Scientist: A phenylalanine lies among acidic and small nonpolar residues at this site on a YbjN domain-containing protein from Methylococcales.

The target is: MPYLTQLHDNLDKASDQHTALSSVFDEFANFVKDCIQAPSIANHSITAALHLDQGLFTTTFAGRTVSFVFTSSLEKSGNLLGDVKCYLKKNFPDPKQIEFGGFTFDEKGYTNINIPNSNETIHIANDLGTLLMALHFIHESLSI

The starting minibinder is: SNFHFKTKKQIEKARKVIENLQPSIEKLKKLAQSGDPKIRKAAKDLLEVFIFVKKKFLREIENE

Predicted structure:
């Protein structure tokens, strides 16, 4: 059955791509967590929790908990992209999760977000753009 | 203290993080010498963050 063989090969490819993307998300989450512990930022009382086995990274600031939720999604090319969605948890009047942002990234860590007034693309891990991107979503959550 | 072997993969990962941080550190060092006091302050604060993270990974390589 050519279709069954093709489906199996596609799932093997997707599994390998997901593993690579998951590693990149882990780098993002660990980097942001490390950065917010530095003395010049630590007095802002931003806290973070890693649940990387669930593709989840959370931050808490000013009484607001933001969830960065990673999944892999199939693009039209047949390749997976990393897909991060940002949710704000509101507990009152009723518990709910409000999607307010997100971004995508490739296996090399390049995102779909550009630095304002530049053609330079933000990389998800281990540079200045990484920290600024995470802080941007934390700040945006204050307006939701 | 726990005595554990750090794998070659763990050491190489830490080296990669340090290499990726270095261009940002050099850019921030230049901005920390700006004539504009607001730029100097922001650059010094961010430089402290990146040096703090770099030192964490240097300790992982050196097997403190």
């Amino acid at each position: 059955m050519p279709y069954l063989t093709q489906l199996h090969d596609n799932l093997d490819k997707a599994s390998d791509q997901h593993t690579a993307l998951s590693s990149v998300f882990d780098e993002f989450a660990n980097f942001v967590k490390d950065c917010i512990q530095a003395p010049s930022i630590a007095n802002h009382s931003i806290t973070a929790a890693l649940h990387l086995d669930q593709g989840l990274f959370t931050t808490t600031f000013a009484g607001r908990t933001v969830s960065f939720v990673f999944t892999s999604s199939l693009e039209k090319s047949g390749n997976l992209l990393g897909d991060v969605k940002c949710y704000l948890k509101k507990n009152f009047p009723d518990p709910k999760q409000i999607e307010f942002g997100g971004f995508t990234f490739d296996e090399k860590g390049y995102t779909n977000i550009n630095i304002p007034n530049s053609n330079e693309t933000i990389h998800i891990a281990n540079d200045l753009g990484t920290l600024l991107m995470a802080l941007h979503f934390i700040h945006e959550s204050l307006s939701i | 203290s726990n005595f554990h072997f750090k794998t070659k993969k763990q050491i190489e990962k830490a080296r990669k993080v340090i290499e990726n941080l270095q261009p940002s550190i050099e850019k921030l060092k230049k901005l920390a010498q700006s004539g504009d006091p607001k730029i100097r302050k922001a650059a010094k604060d961010l430089l402290e963050v990146f040096i703090f993270v770099k030192k964490k990974f240097l300790r992982e390589i050196e097997n403190e």

How do they meet?

Colleague: The structures are computed rather than measured, so every effect on binding is a prediction too. That phenylalanine, target F31, touches L21 on the binder's first helix and F50 and V53 on its second. Binder V49 and F52 lie along the target's stretch from C35 to I41, while binder K56 forms a salt bridge with target D34.

Scientist: What does V53→W/F57→Y do in the binder's second helix?

Colleague: It is expected to help, and becomes the running best. V53 touches target F31, D34 and C35. In a shifted pose, the larger tryptophan reaches target N30, F31 and N126 and hydrogen-bonds to D34. F57 only grazes target D34, whereas tyrosine hydrogen-bonds to E27 and N126. Both new rings carry polar groups that may suit this partly polar surface.

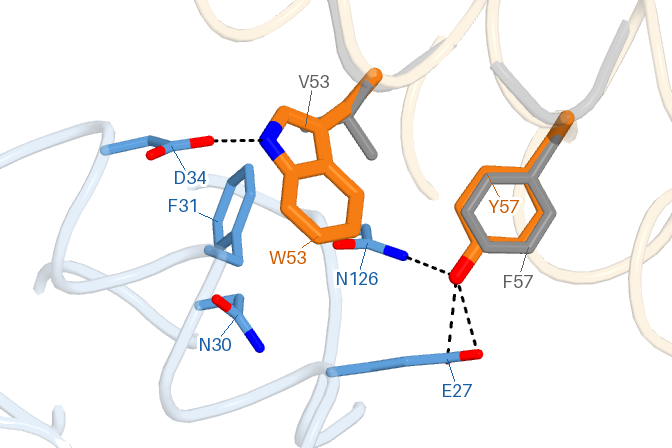
V53→W/F57→Y, with the old binder laid onto the new pose, shows old side chains in gray, new ones in orange and target E27, N30, F31, D34 and N126 in blue. Only one of the repeated predictions is pictured each time, with dashes for its possible hydrogen bonds; only those that persist from model to model count as bonds in the text.

Scientist: And N20→V/A42→R/F50→L?

Colleague: That is expected to hurt badly, and no reliable pose emerges. In the running best, N20 touches target H123, A42 brushes target S40, and F50 lies against target F31, D127 and L128. Leucine may not replace that broad ring, though either other substitution could contribute.

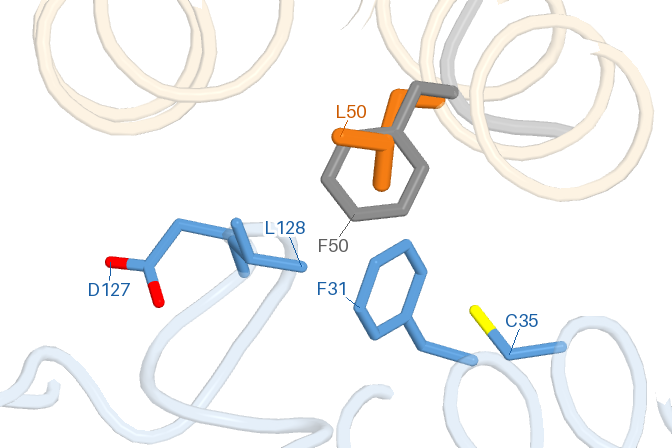
F50→L is laid onto the earlier pose beside target F31, C35, D127 and L128.

Scientist: How about L21→E/K27→L/W53→N?

Colleague: Those are expected to hurt greatly, leaving the binder's placement uncertain. Beforehand, L21 touches target N126, binder K27 grazes target L128, and W53 covers target F31. Making positions 21 and 53 polar plausibly removes needed hydrophobic surface.

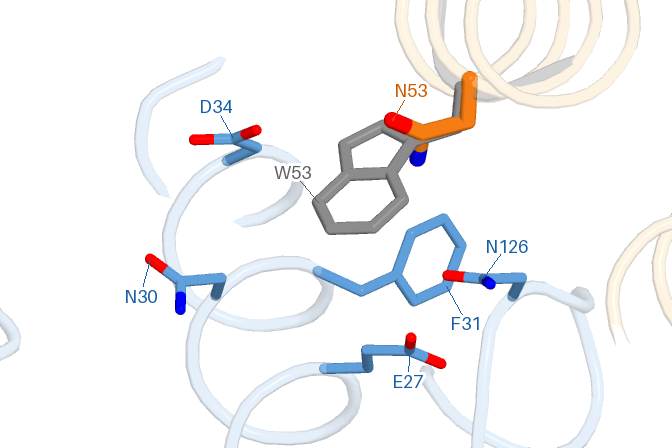
W53→N is overlaid on the earlier pose near target N30, F31, D34 and N126.

Scientist: What happens with K41→T/F50→M in the second helix?

Colleague: The pair is expected to hurt severely, with no dependable pose to inspect. Binder K41 hardly reaches target S40, so the likelier cause is losing F50's ring against target F31 and L128. Methionine is hydrophobic, but flexible and without a flat face.

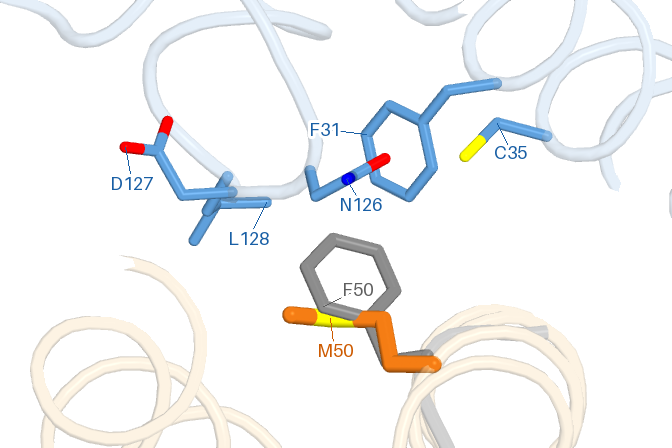
F50→M is placed on the earlier pose beside target F31, D127 and L128.

Scientist: And N20→Y/K41→Q/L46→I?

Colleague: This variant is expected to hurt a great deal, and its contacts are unresolved. In the running best, L46 nestles against target C35, I41 and L131. Isoleucine branches closer to the backbone and may fit differently, or tyrosine may crowd the spot where N20 meets target H123.

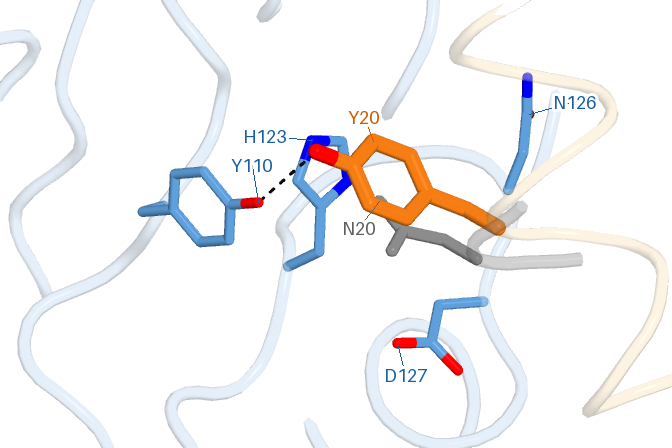
N20→Y appears with target Y110, H123, N126 and D127.

Scientist: What about S1→N/N20→E/W53→V?

Colleague: Together they are expected to help greatly, giving a new running best that retains Y57. The pose shifts. Position 20 trades target H123 for a hydrogen bond to N126, despite approaching the like charge of target E27. The restored V53 touches target D34 and C35, giving up tryptophan's wider reach, and position 1, in a loop, still makes no lasting contact.

Elsewhere, binder K16 gains a salt bridge to target E27, L21 regains target F31, and L28 meets target L128, although binder D45 loses target P39 and S40. Better seating of the first helix may explain the gain.

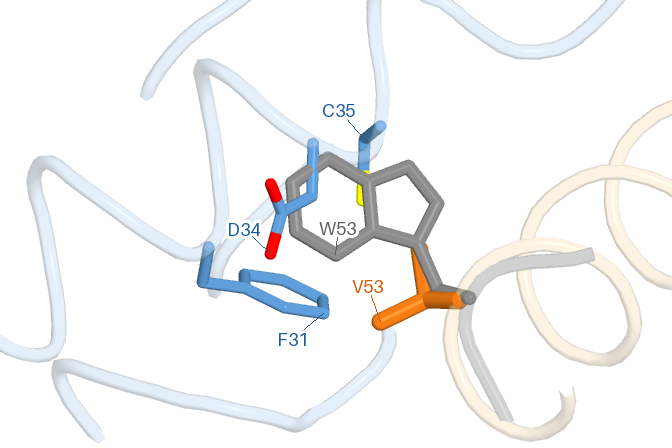
W53→V is shown near target F31, D34 and C35, with the old binder laid onto the new pose.

Scientist: From there, what does E20→N/E26→L do?

Colleague: It is expected to hurt sharply. Asparagine still touches target N126 but lacks glutamate's hydrogen bond, and binder S24 loses its bond to the backbone of target L128. Position 26 has no steady contact either way, which points toward position 20 without isolating it.

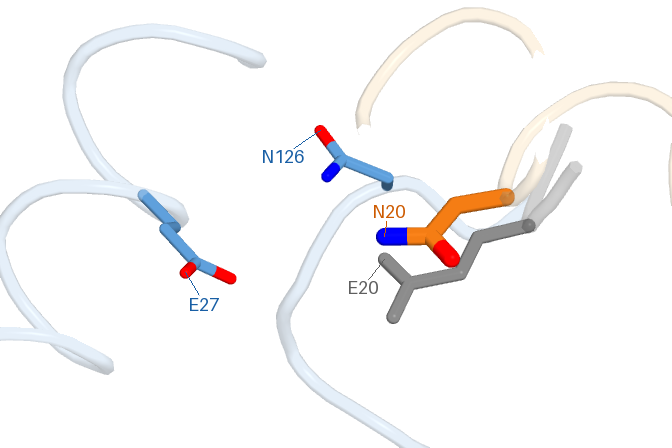
E20→N is drawn with target E27 and N126.

Scientist: And E20→N/F52→Y?

Colleague: That pairing is also expected to hurt badly. Tyrosine keeps phenylalanine's contacts with target Q37, A38 and P39, but N20 has no stable partner, and binder K16 loses its salt bridge to target E27. The substitution shared with the previous variant, E20→N, is the stronger suspect.

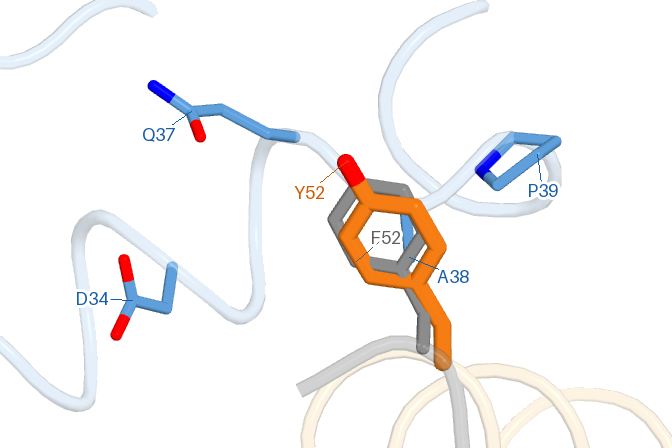
F52→Y sits beside target D34, Q37, A38 and P39.

Scientist: How does E20→S/F50→R fare?

Colleague: It is expected to hurt severely, and the binder cannot be placed reliably. Serine may be too short to reproduce E20's bond to target N126. Arginine brings a charge to where F50 meets the nonpolar target F31 and L128, which nearby D127 may not offset.

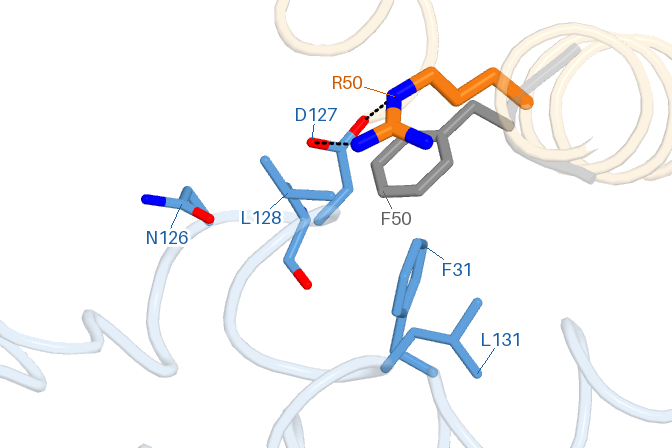
F50→R appears among target F31, N126, D127, L128 and L131.

Scientist: What of L21→S/S24→I in the first helix?

Colleague: These are expected to hurt substantially. Serine at 21 gives up leucine's contacts with target F31 and N126. Isoleucine at 24 touches target D127 and L128 but loses serine's hydrogen bonds to them. Either loss could matter, and a new contact between binder E48 and target P39 does not compensate.

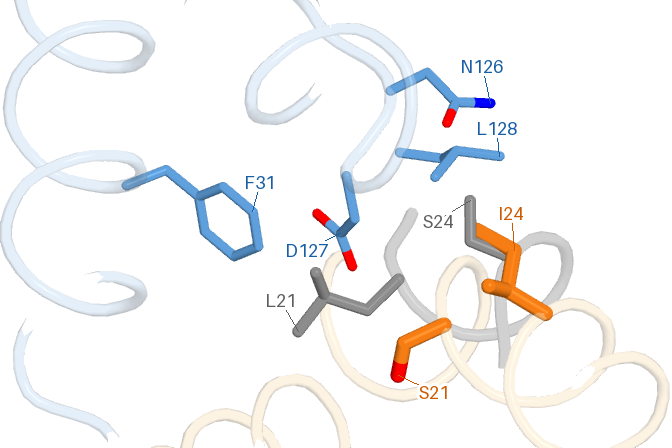
L21→S/S24→I is shown with target F31, N126, D127 and L128.

Scientist: And E20→T/E48→L?

Colleague: The variant is expected to hurt a lot. Threonine rests against target N126 without glutamate's hydrogen bond, while position 48 goes from brushing target S40 to no steady contact. Being polar is apparently not enough at 20, where length or charge may count.

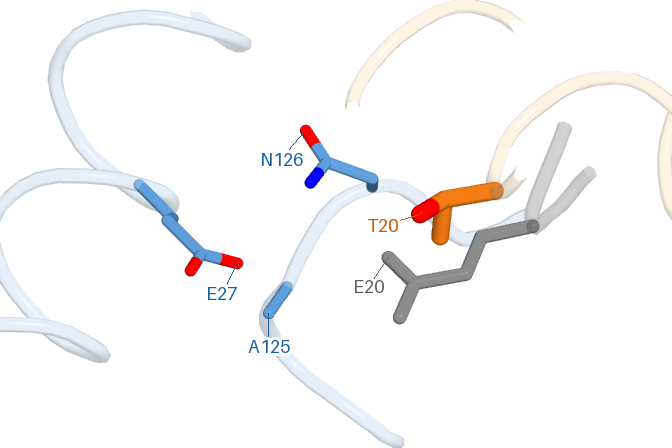
E20→T is drawn near target E27, A125 and N126.

Scientist: What does L21→M/Y57→R do?

Colleague: This one is expected to help, and both substitutions enter the running best. Methionine keeps leucine's contacts with target F31 and N126 and adds a backbone-to-backbone hydrogen bond with N126. Arginine replaces tyrosine's hydrogen bond to target D34 with a salt bridge. Binder K56 loses some packing there but keeps its own bridge. Either the fit against the loop or the added charge pairing could be responsible.

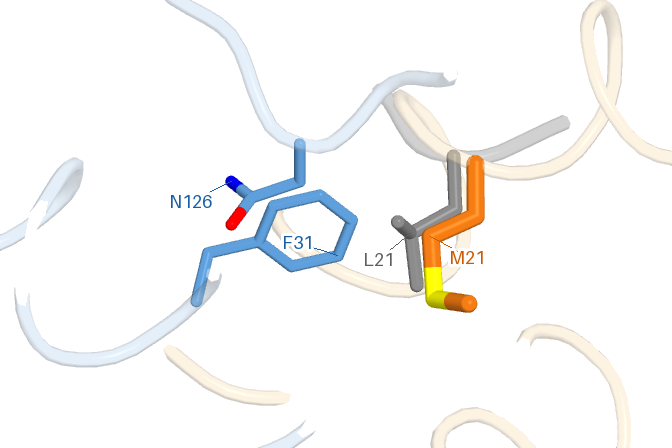
L21→M lies beside target F31 and N126.

Scientist: How about F52→S/K56→W?

Colleague: It is expected to hurt. Serine only skims target A38 and P39, which F52 covers along with Q37. Tryptophan lies against target D34 and A38 but sacrifices lysine's salt bridge. Binder E20 also loses its packing and backbone bond with target N126, so the cost may extend to the other helix.

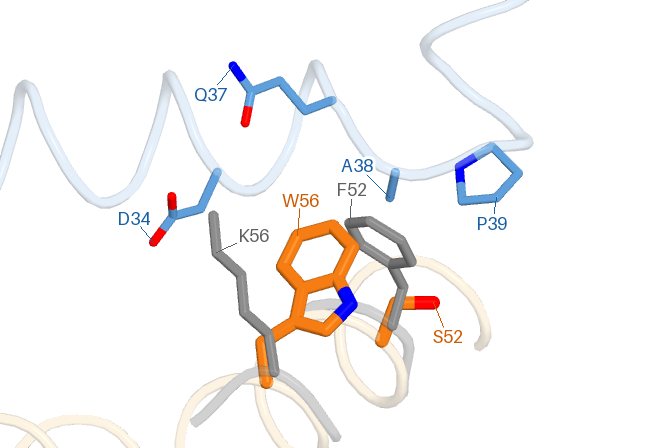
F52→S/K56→W appears with target D34, Q37, A38 and P39.

Scientist: And V17→L/F52→N?

Colleague: Those are expected to hurt greatly. In the first helix, leucine keeps valine's contact with target N126 and adds E27, but binder K16 loses its salt bridge and E20 loses part of its hold on N126. Asparagine at 52 scarcely reaches target P39. Crowding at 17 and the missing ring are both plausible causes.

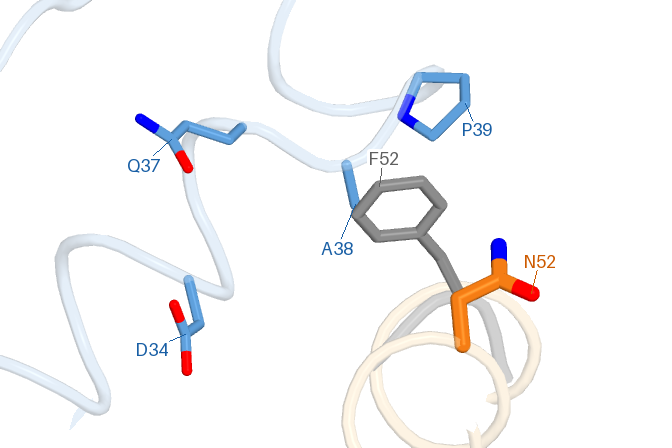
F52→N is shown beside target D34, Q37, A38 and P39.

Scientist: What happens with E20→L/F50→H?

Colleague: The combination is expected to hurt badly. Leucine loses the hydrogen bonds to target N126 and merely brushes A125 and D127. Histidine keeps target D127 and L128, even hydrogen-bonding to D127, but loses F31. Binder K16, M21 and S24 each lose a polar interaction too, suggesting a poorly seated first helix.

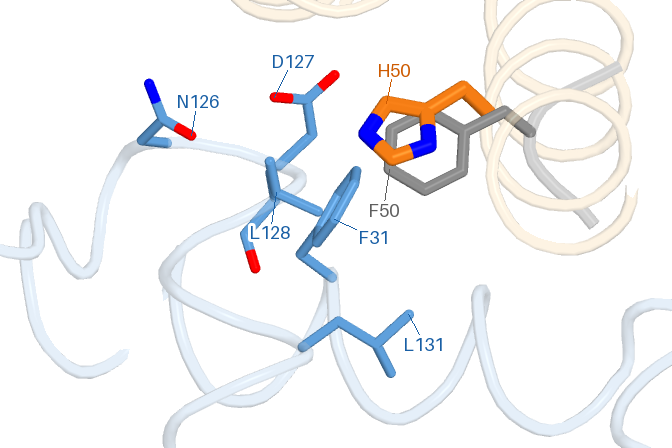
F50→H is drawn among target F31, N126, D127, L128 and L131.

Scientist: And K13→S/V53→Y?

Colleague: That is expected to hurt severely, with no trustworthy pose. K13, in the first helix, has no steady contact beforehand, while V53 sits against target D34 and C35. Tyrosine may fit this arrangement poorly, but an earlier running best accommodates tryptophan, so size alone does not explain it.

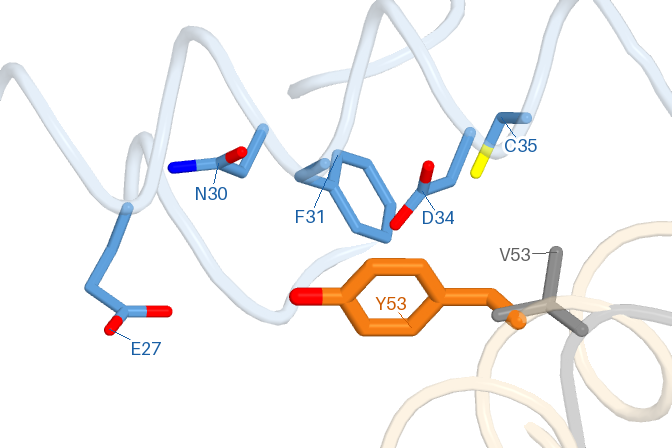
V53→Y is laid onto the earlier pose near target F31, D34 and C35.

Scientist: What about V17→S/F52→K?

Colleague: The two are expected to hurt a great deal. Serine turns valine's packing against target N126 into a hydrogen bond, while lysine leaves the target's Q37 to P39 patch. The pose shifts, binder K13 takes over from K16 at target E27, and E20 loses its bond to the backbone of target N126. The new polar contacts seem a poor exchange for those lost.

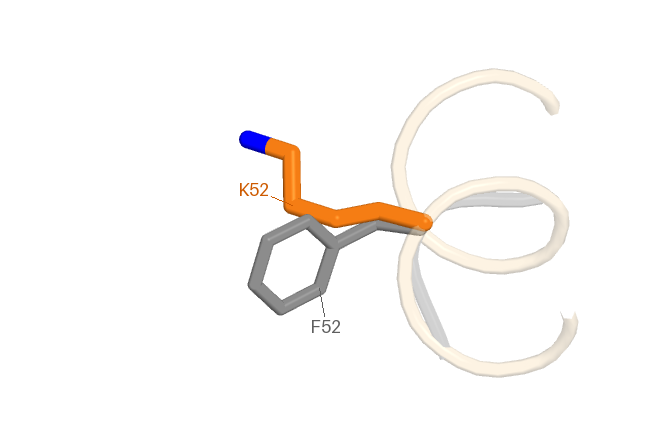
F52→K is shown with the old binder laid onto the new pose and no target residue close enough to draw.

Scientist: Which design is best overall?

Colleague: The one that comes from L21→M/Y57→R. Relative to the start it carries S1→N/N20→E/L21→M/F57→R, which together are expected to help greatly.

Its sequence is: NNFHFKTKKQIEKARKVIEEMQPSIEKLKKLAQSGDPKIRKAAKDLLEVFIFVKKKRLREIENE

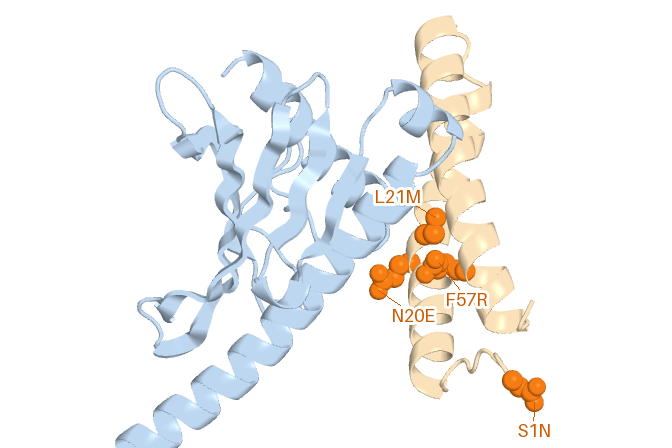
The whole final complex shows the target in pale blue, the binder in pale orange and side chains that differ from the start as orange spheres.

Scientist: So what does this target want from a binder?

Colleague: The predictions favor a hydrophobic center with specific polar partners around it, though every variant combines substitutions, so individual roles are inferred. The center uses phenylalanine at binder position 50 against target F31 and L128, methionine or leucine at 21 against F31, and an aromatic ring at 52 over target Q37 to P39. Binder V49 and V53 fit against target C35, and binder L28 and L46 against target L128.

Around that, they favor glutamate at binder position 20 for target N126, with valine at 17 alongside, and serine at 24 for the backbone of target L128. Positive side chains meet the acids, with binder K16 at target E27 and binder K56 and R57 at target D34. They argue against replacing F50 or E20, putting small polar or charged residues at 21 or 52, and trading hydrogen bonds or salt bridges for bulk.